Designing a minibinder against the relaxosome protein TraY

This site on the bacterial relaxosome protein TraY mixes acidic and basic side chains with leucines, a tyrosine and a short strand. A binder has to cover greasy surface while leaving the nearby charges and backbone groups with partners or access to water.

Target sequence: MLAIRLPQDIENRLEALAAATGRTKTFYARQAILEHIDNLEDIYLAEQRLADVRAGRSKTMTLEELEQQYGVED

Starting binder, 76 residues: SLSEKEILKLIVEVLRVGIGVEKNESFQKLSKIASEEILKEIRRYASIAKVLGGRVRAGEDAEKIYEIVKKVAAEQ

Predicted complex (target, then binder):
Amino acid sequence: MLAIRLPQDIENRLEALAAATGRTKTFYARQAILEHIDNLEDIYLAEQRLADVRAGRSKTMTLEELEQQYGVED
Amino acid sequence: SLSEKEILKLIVEVLRVGIGVEKNESFQKLSKIASEEILKEIRRYASIAKVLGGRVRAGEDAEKIYEIVKKVAAEQ
């Protein structure tokens, strides 16, 4: 179980939204996390890719090169 | 239905956008033919491309993007 404490202004905004819509603060807080966690994971993965490139462990290609390599026309 | 080449072009356009792809026209077209799981992967590669200055990692990541193209084509 996750237990968190938020700044008061965020708590107040969640309370107002919950009251306006008939939902709970928890409903909206949970939804915000679900919608954002993918972005946090993407940032982490992107930083790993950049580190690999900077260290010389990986090469890159342009988007044009990607299109040329895999864009076989029938 | 869209060919693999057409699907690849749409994905490449989304990768050029990088961040905030939800309103992008090519992303919206993909959203009509691809599962939510696939759309999530495309967003991930767009974020990576943004961090890499409009490039993708050669080899494994490029191959994964092509696999996504084939999945979208098969799921139409």

All structures and outcomes here come from computer models of the interface, and none is measured. Mutations always refer to the binder. Each variant is made from the reference, the best design so far, and compared with it.

Q: What does p.Leu8Phe/p.Lys40Met/p.Ile65Thr do? Leu8 rests on target Glu67 and Tyr70, Lys40 forms a salt bridge with target Asp38, and Ile65 touches target Leu66.

A: The variant is a far poorer predicted binder, with no reliable pose. Losing a charge pair and a hydrophobic contact together may explain this.

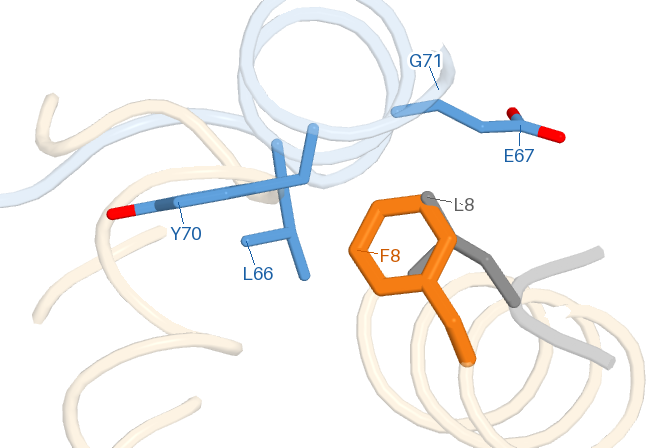
p.Leu8Phe is overlaid on the earlier pose near target Glu67 and Tyr70, with the old side chain gray, the new one orange and target residues blue. Here and below, any dashes link polar atoms that lie close in one sampled model; the description keeps to bonds found in a majority of the models.

Q: Lys5, in the first helix, touches target Gly71. What follows from p.Lys5Pro?

A: Predicted binding is about the same. Proline touches target Glu73 instead, so the lysine seems dispensable.

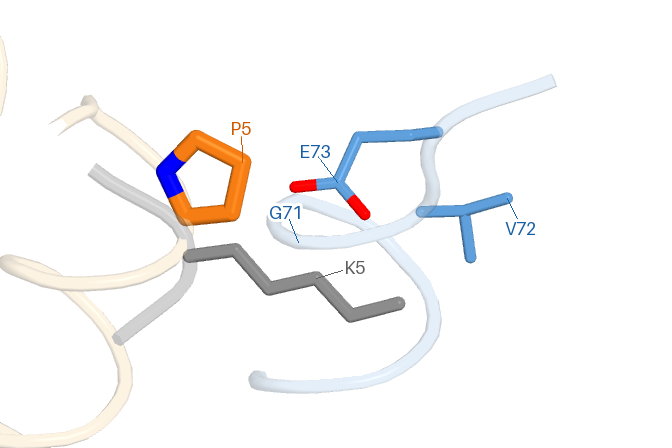
p.Lys5Pro is shown with target Gly71, Val72 and Glu73.

Q: How does p.Leu8Ile/p.Lys9Phe/p.Arg55Lys fare? Leu8 meets target Glu67 and Tyr70, and Lys9 grazes that glutamate. Arg55, on the binder's strand, hydrogen-bonds to target Thr60 and lies along Met61 and Thr62.

A: This is a much poorer predicted binder, and its placement is uncertain. Lysine keeps arginine's charge without its flat hydrogen-bonding group, but any of the mutations could be responsible.

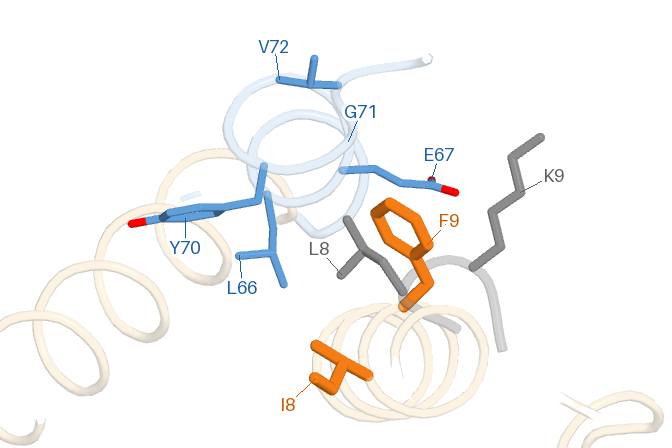
p.Leu8Ile/p.Lys9Phe is overlaid on the earlier pose near target Glu67 and Tyr70.

Q: What about p.Lys5Tyr, at the position touching target Gly71?

A: Tyrosine gives a poorer predicted binder with no dependable pose. Since proline is tolerated, the large ring is a likelier problem than the lost charge.

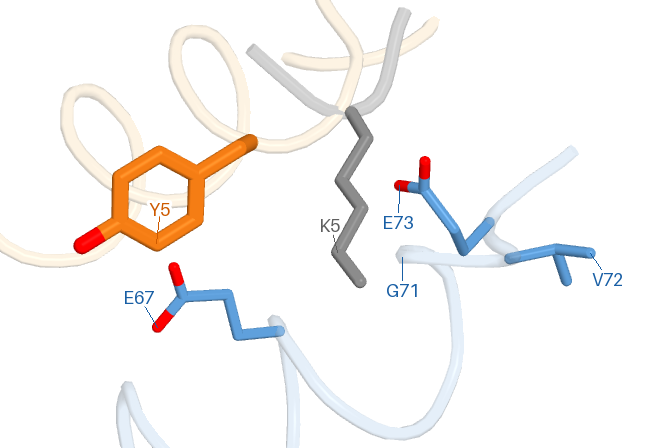
p.Lys5Tyr is overlaid on the earlier pose near target Gly71 and Val72.

Q: Leu8 and Tyr66 both touch target Tyr70, and Leu8 also meets target Glu67. What does p.Leu8Phe/p.Tyr66Leu do?

A: It is a better predicted binder and becomes the reference. Phe8 additionally reaches target Leu66, while the binder's Leu66 stays on target Tyr70. Binder Gly54 gains a backbone hydrogen bond to target Leu63, though binder Arg57 loses its salt bridge to target Asp52. Moving the ring may improve packing, and Phe8 alone evidently does not explain the earlier triple's loss.

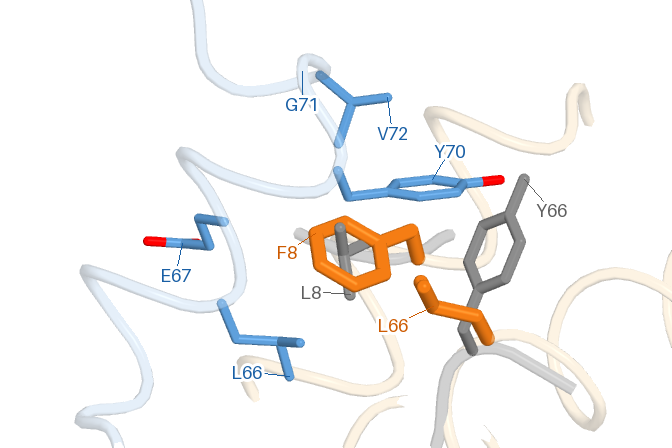
p.Leu8Phe/p.Tyr66Leu is shown with target Leu66, Glu67 and Tyr70.

Q: Ser47, in the third helix, lies against target Asp42. What comes of p.Ser47Met?

A: A far better predicted binder results, and Met47 is carried forward. It still touches target Asp42 and now reaches Ile43. The long, flexible side chain probably covers hydrophobic surface beyond serine's reach.

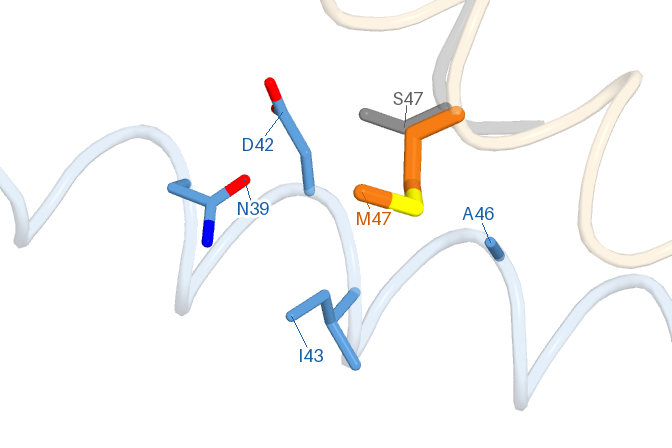
p.Ser47Met is shown with target Asp42 and Ile43.

Q: How does p.Lys40Ala/p.Arg44Glu/p.Arg57Phe compare? Lys40 and Arg44 pair with target Asp38 and Asp42, respectively. Arg57 touches target Ser58 and the like-charged Arg49.

A: It is a far poorer predicted binder and cannot be placed confidently. Removing both salt bridges and putting glutamate opposite aspartate is a plausible cause, which leaves Phe57 hard to judge.

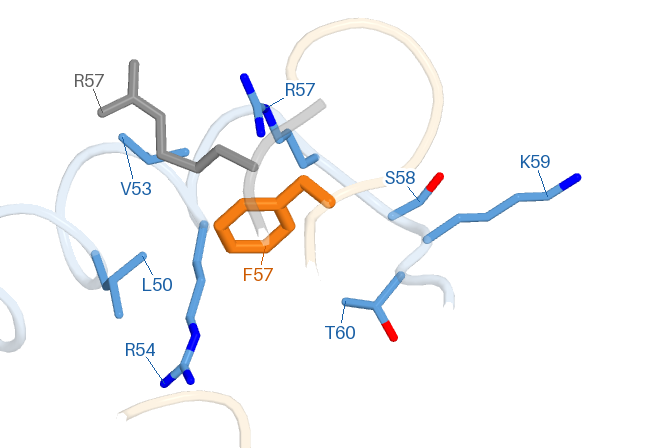
p.Arg57Phe is shown with target Val53, Ser58 and Thr60.

Q: Val51 sits on target Ala46 and Leu50, Asp61 pairs with target Arg49, and Ala62 brushes target Met61 and Leu66. What happens with p.Val51Asp/p.Asp61Glu/p.Ala62Leu?

A: The variant is a much poorer predicted binder, without a trustworthy pose. Burying aspartate against a hydrophobic patch is likely costly, although the other mutations may contribute.

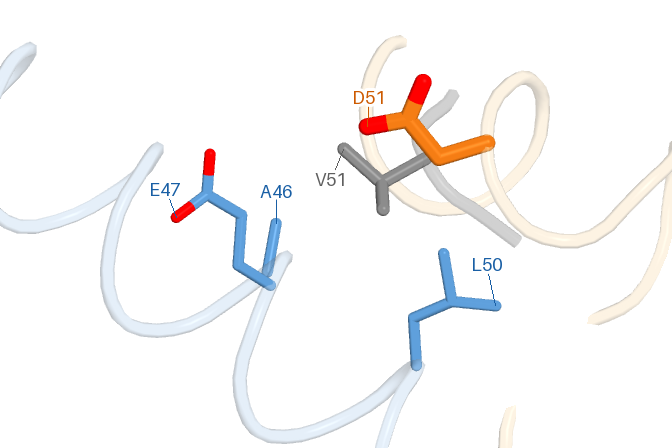
p.Val51Asp is shown with target Ala46, Glu47 and Leu50.

Q: What does p.Arg57His/p.Val69Ala do? Arg57 lies beside target Arg49 and Ser58, and Val69 skims target Tyr70.

A: Predicted binding hardly changes, so the reference stays. His57 hydrogen-bonds to the backbone of target Arg49 and touches Asp52, while Ala69 makes no lasting contact. A gain and a loss may cancel, or both may be negligible.

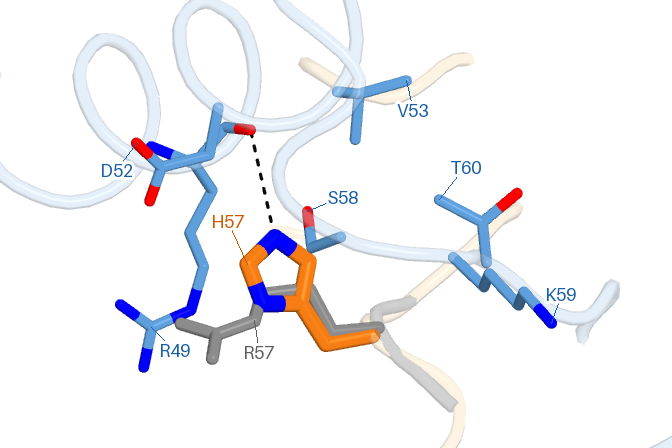
p.Arg57His is shown with target Arg49, Asp52 and Ser58.

Q: Phe8 touches target Leu66, Glu67 and Tyr70, Arg57 adjoins target Arg49, and binder Leu66 touches target Tyr70. How does p.Phe8Leu/p.Arg57Val/p.Leu66Tyr fare?

A: This better predicted binder becomes the reference, with positions 8 and 66 back to their starting residues. Leu8 no longer reaches target Leu66, but Tyr66 packs against that residue and hydrogen-bonds to its backbone. Val57 touches target Arg49 and Ser58 without charge repulsion. That relief may help, though the histidine variant brings no net gain and valine's share is not isolated.

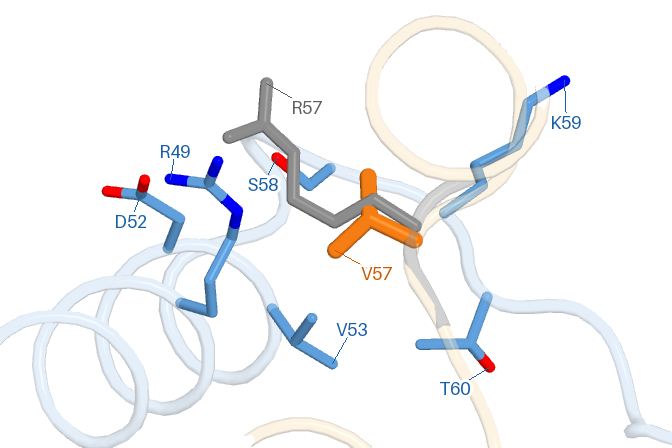
p.Arg57Val is shown with target Arg49 and Ser58.

Q: What follows from p.Val51Leu/p.Leu52Phe/p.Val57Ile? Val51 covers target Ala46 and Leu50, Leu52 covers target Arg49 and Leu50, and Val57 meets target Arg49 and Ser58.

A: The result is a far poorer predicted binder. Leu51 loses target Leu50, Phe52 extends to target Val53 and Thr60, and Ile57 keeps valine's partners. The added bulk may distort a snug fit.

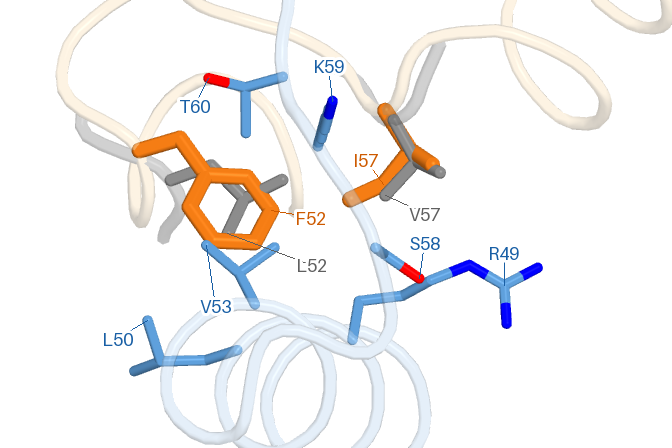
p.Leu52Phe/p.Val57Ile is shown with target Arg49, Leu50, Val53 and Ser58.

Q: Val69, in the fourth helix, now rests on target Tyr70. What does p.Val69Ile do?

A: It is neither a better nor a poorer predicted binder, and is not kept. Isoleucine touches the same ring, so its extra carbon apparently adds little.

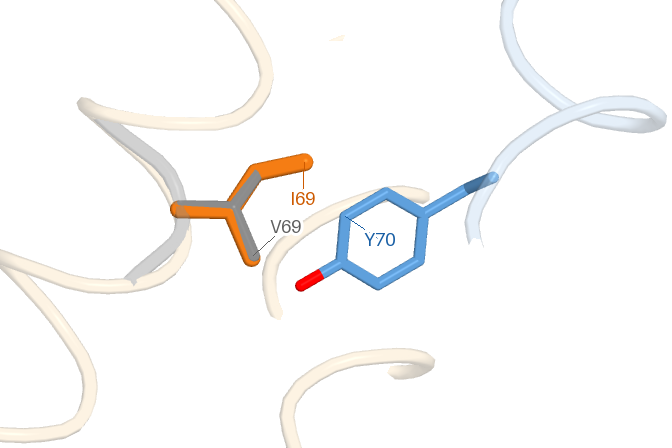
p.Val69Ile is shown with target Tyr70.

Q: Lys5 now only grazes target Tyr70, while Val51 lies on target Ala46 and Leu50. What about p.Lys5His/p.Val51Ile?

A: Predicted binding is roughly level, and the reference stands. His5 brushes target Glu67. Ile51 retains valine's partners and adds target Ile43, perhaps fitting because it shares valine's branching near the backbone.

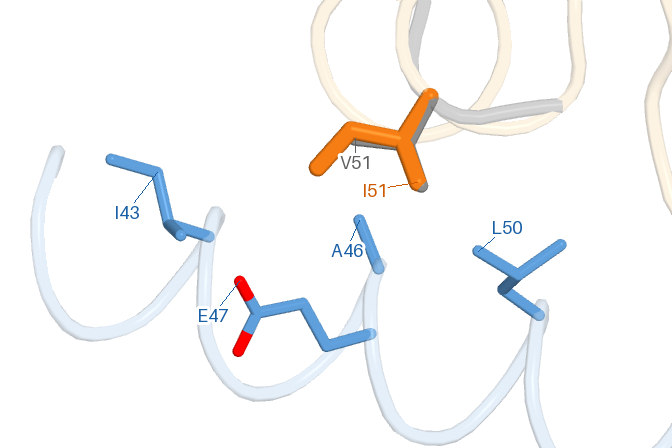
p.Val51Ile is shown with target Ile43, Ala46 and Leu50.

Q: How does p.Ile48Val/p.Leu52Phe compare? Ile48 contacts target Leu45, Ala46 and Arg49, and Leu52 contacts target Arg49 and Leu50.

A: This pair makes a far poorer predicted binder. Val48 keeps the same partners. Phe52 again reaches target Val53 and Thr60, while binder Arg55 loses its hydrogen bond to that threonine. The ring may crowd the strand, making it the common suspect in both variants that carry it, though it is never tested alone.

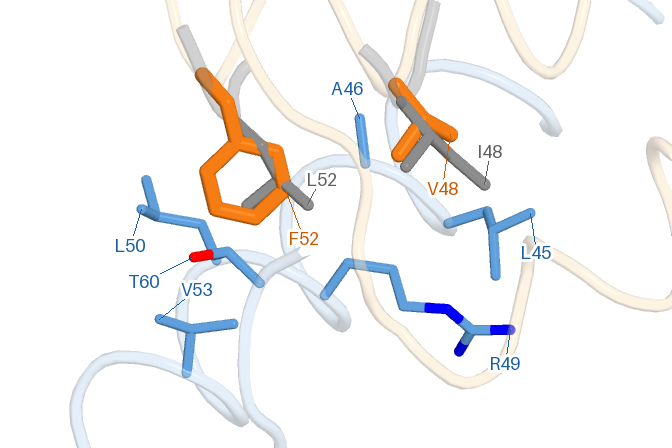
p.Ile48Val/p.Leu52Phe is shown with target Ala46, Arg49, Val53 and Thr60.

Q: Arg55 hydrogen-bonds to target Thr60 and runs along Met61 and Thr62. What comes of p.Arg55Met?

A: Methionine yields a poorer predicted binder. It trades those contacts for a backbone hydrogen bond to target Leu63, and binder Val56 and Ala58 lose their backbone bonds to target Met61 and Lys59. Arginine probably helps keep the strands aligned.

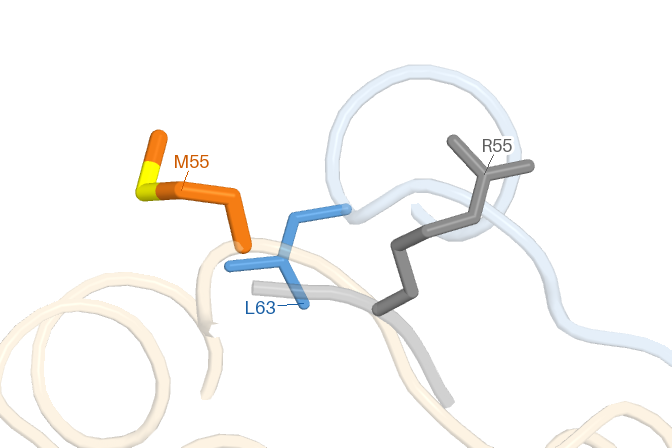
p.Arg55Met is shown near target Leu63, with the old binder overlaid on the new pose.

Q: What does p.Glu60Asp/p.Tyr66Asn do? Glu60 skims target Arg49. Tyr66 packs against target Leu66 and Tyr70 and hydrogen-bonds to the leucine's backbone.

A: The variant is a comparable predicted binder and is set aside. Asp60 has no stable contact, and Asn66 keeps only target Tyr70. The contacts do not explain why these losses cost so little.

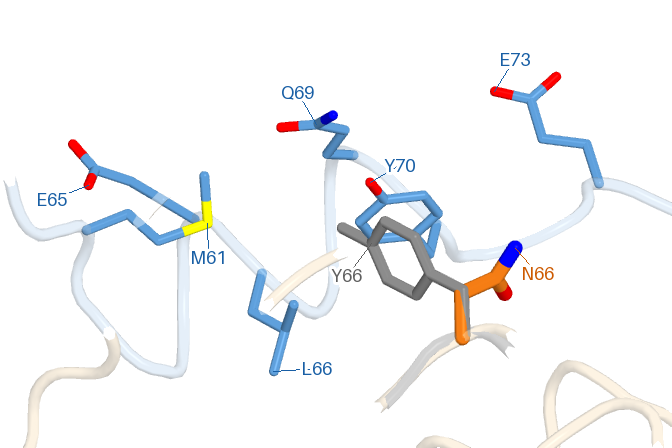
p.Tyr66Asn is shown with target Leu66 and Tyr70.

Q: Arg44 forms a salt bridge with target Asp42 and leans on Leu45. How does p.Arg44Asn fare?

A: It is a much poorer predicted binder. The short, neutral asparagine hardly reaches either residue. Binder Arg43 picks up salt bridges to target Asp38 and Asp42, but these apparently cannot replace the charge and packing at position 44.

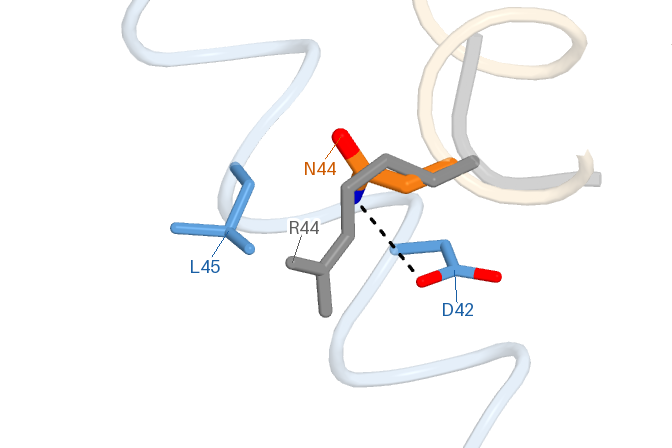
p.Arg44Asn is shown with target Asp42 and Leu45.

Q: Arg55 lies along target Thr60 to Thr62, and Ala58 touches target Met61 and makes a backbone hydrogen bond with target Lys59. What happens with p.Arg55Tyr/p.Ala58Pro?

A: A poorer predicted binder emerges. Like Met55, Tyr55 bonds through its backbone to target Leu63, and binder Val56 loses its bond to target Met61. Pro58, which has no amide hydrogen to donate, touches target Arg49 instead of Lys59. Either mutation could upset the strand pairing.

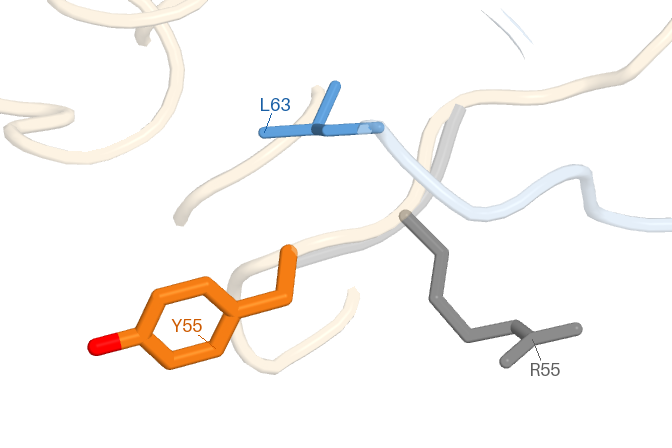
p.Arg55Tyr is shown near target Leu63, with the old binder overlaid on the new pose.

The best design overall is p.Ser47Met/p.Arg57Val relative to the start. It is a far better predicted binder, with a confidently modelled interface.

Final sequence: SLSEKEILKLIVEVLRVGIGVEKNESFQKLSKIASEEILKEIRRYAMIAKVLGGRVVAGEDAEKIYEIVKKVAAEQ

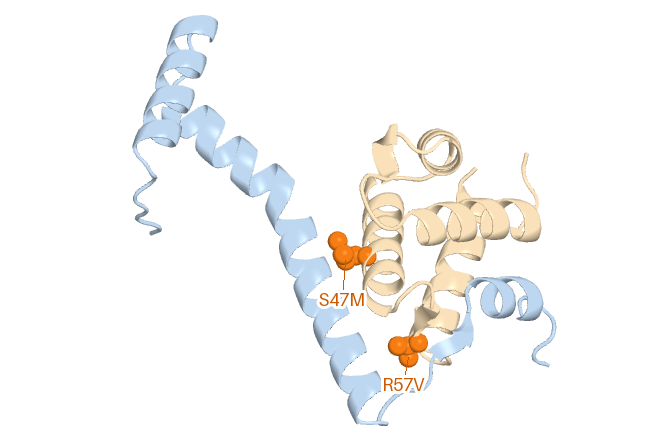
The final complex shows the target in pale blue, the binder in pale orange and the side chains that differ from the start as orange spheres.

Against TraY, the predictions favor a third helix that pairs positive charges with hydrophobic packing. Single mutations support a long, basic Arg44 opposite target Asp42 and a Met47 reaching target Ile43. Alongside them, Lys40 pairs with target Asp38, while Ile48, valine or isoleucine at 51, and Leu52 cover the target helix from Leu45 to Leu50.

They also favor Arg55 on target Thr60, with binder positions 56 and 58 making backbone bonds to the target strand. Near target Arg49, the best design has a small, neutral Val57 and an acidic Asp61. Positions 8, 66 and 69, around target Tyr70, allow more variety.

The predictions argue against asparagine at 44, methionine at 55 and tyrosine at 5. Less directly, from combined mutations, they warn against an acid at 44 or 51, phenylalanine at 52, and tyrosine at 55 with proline at 58.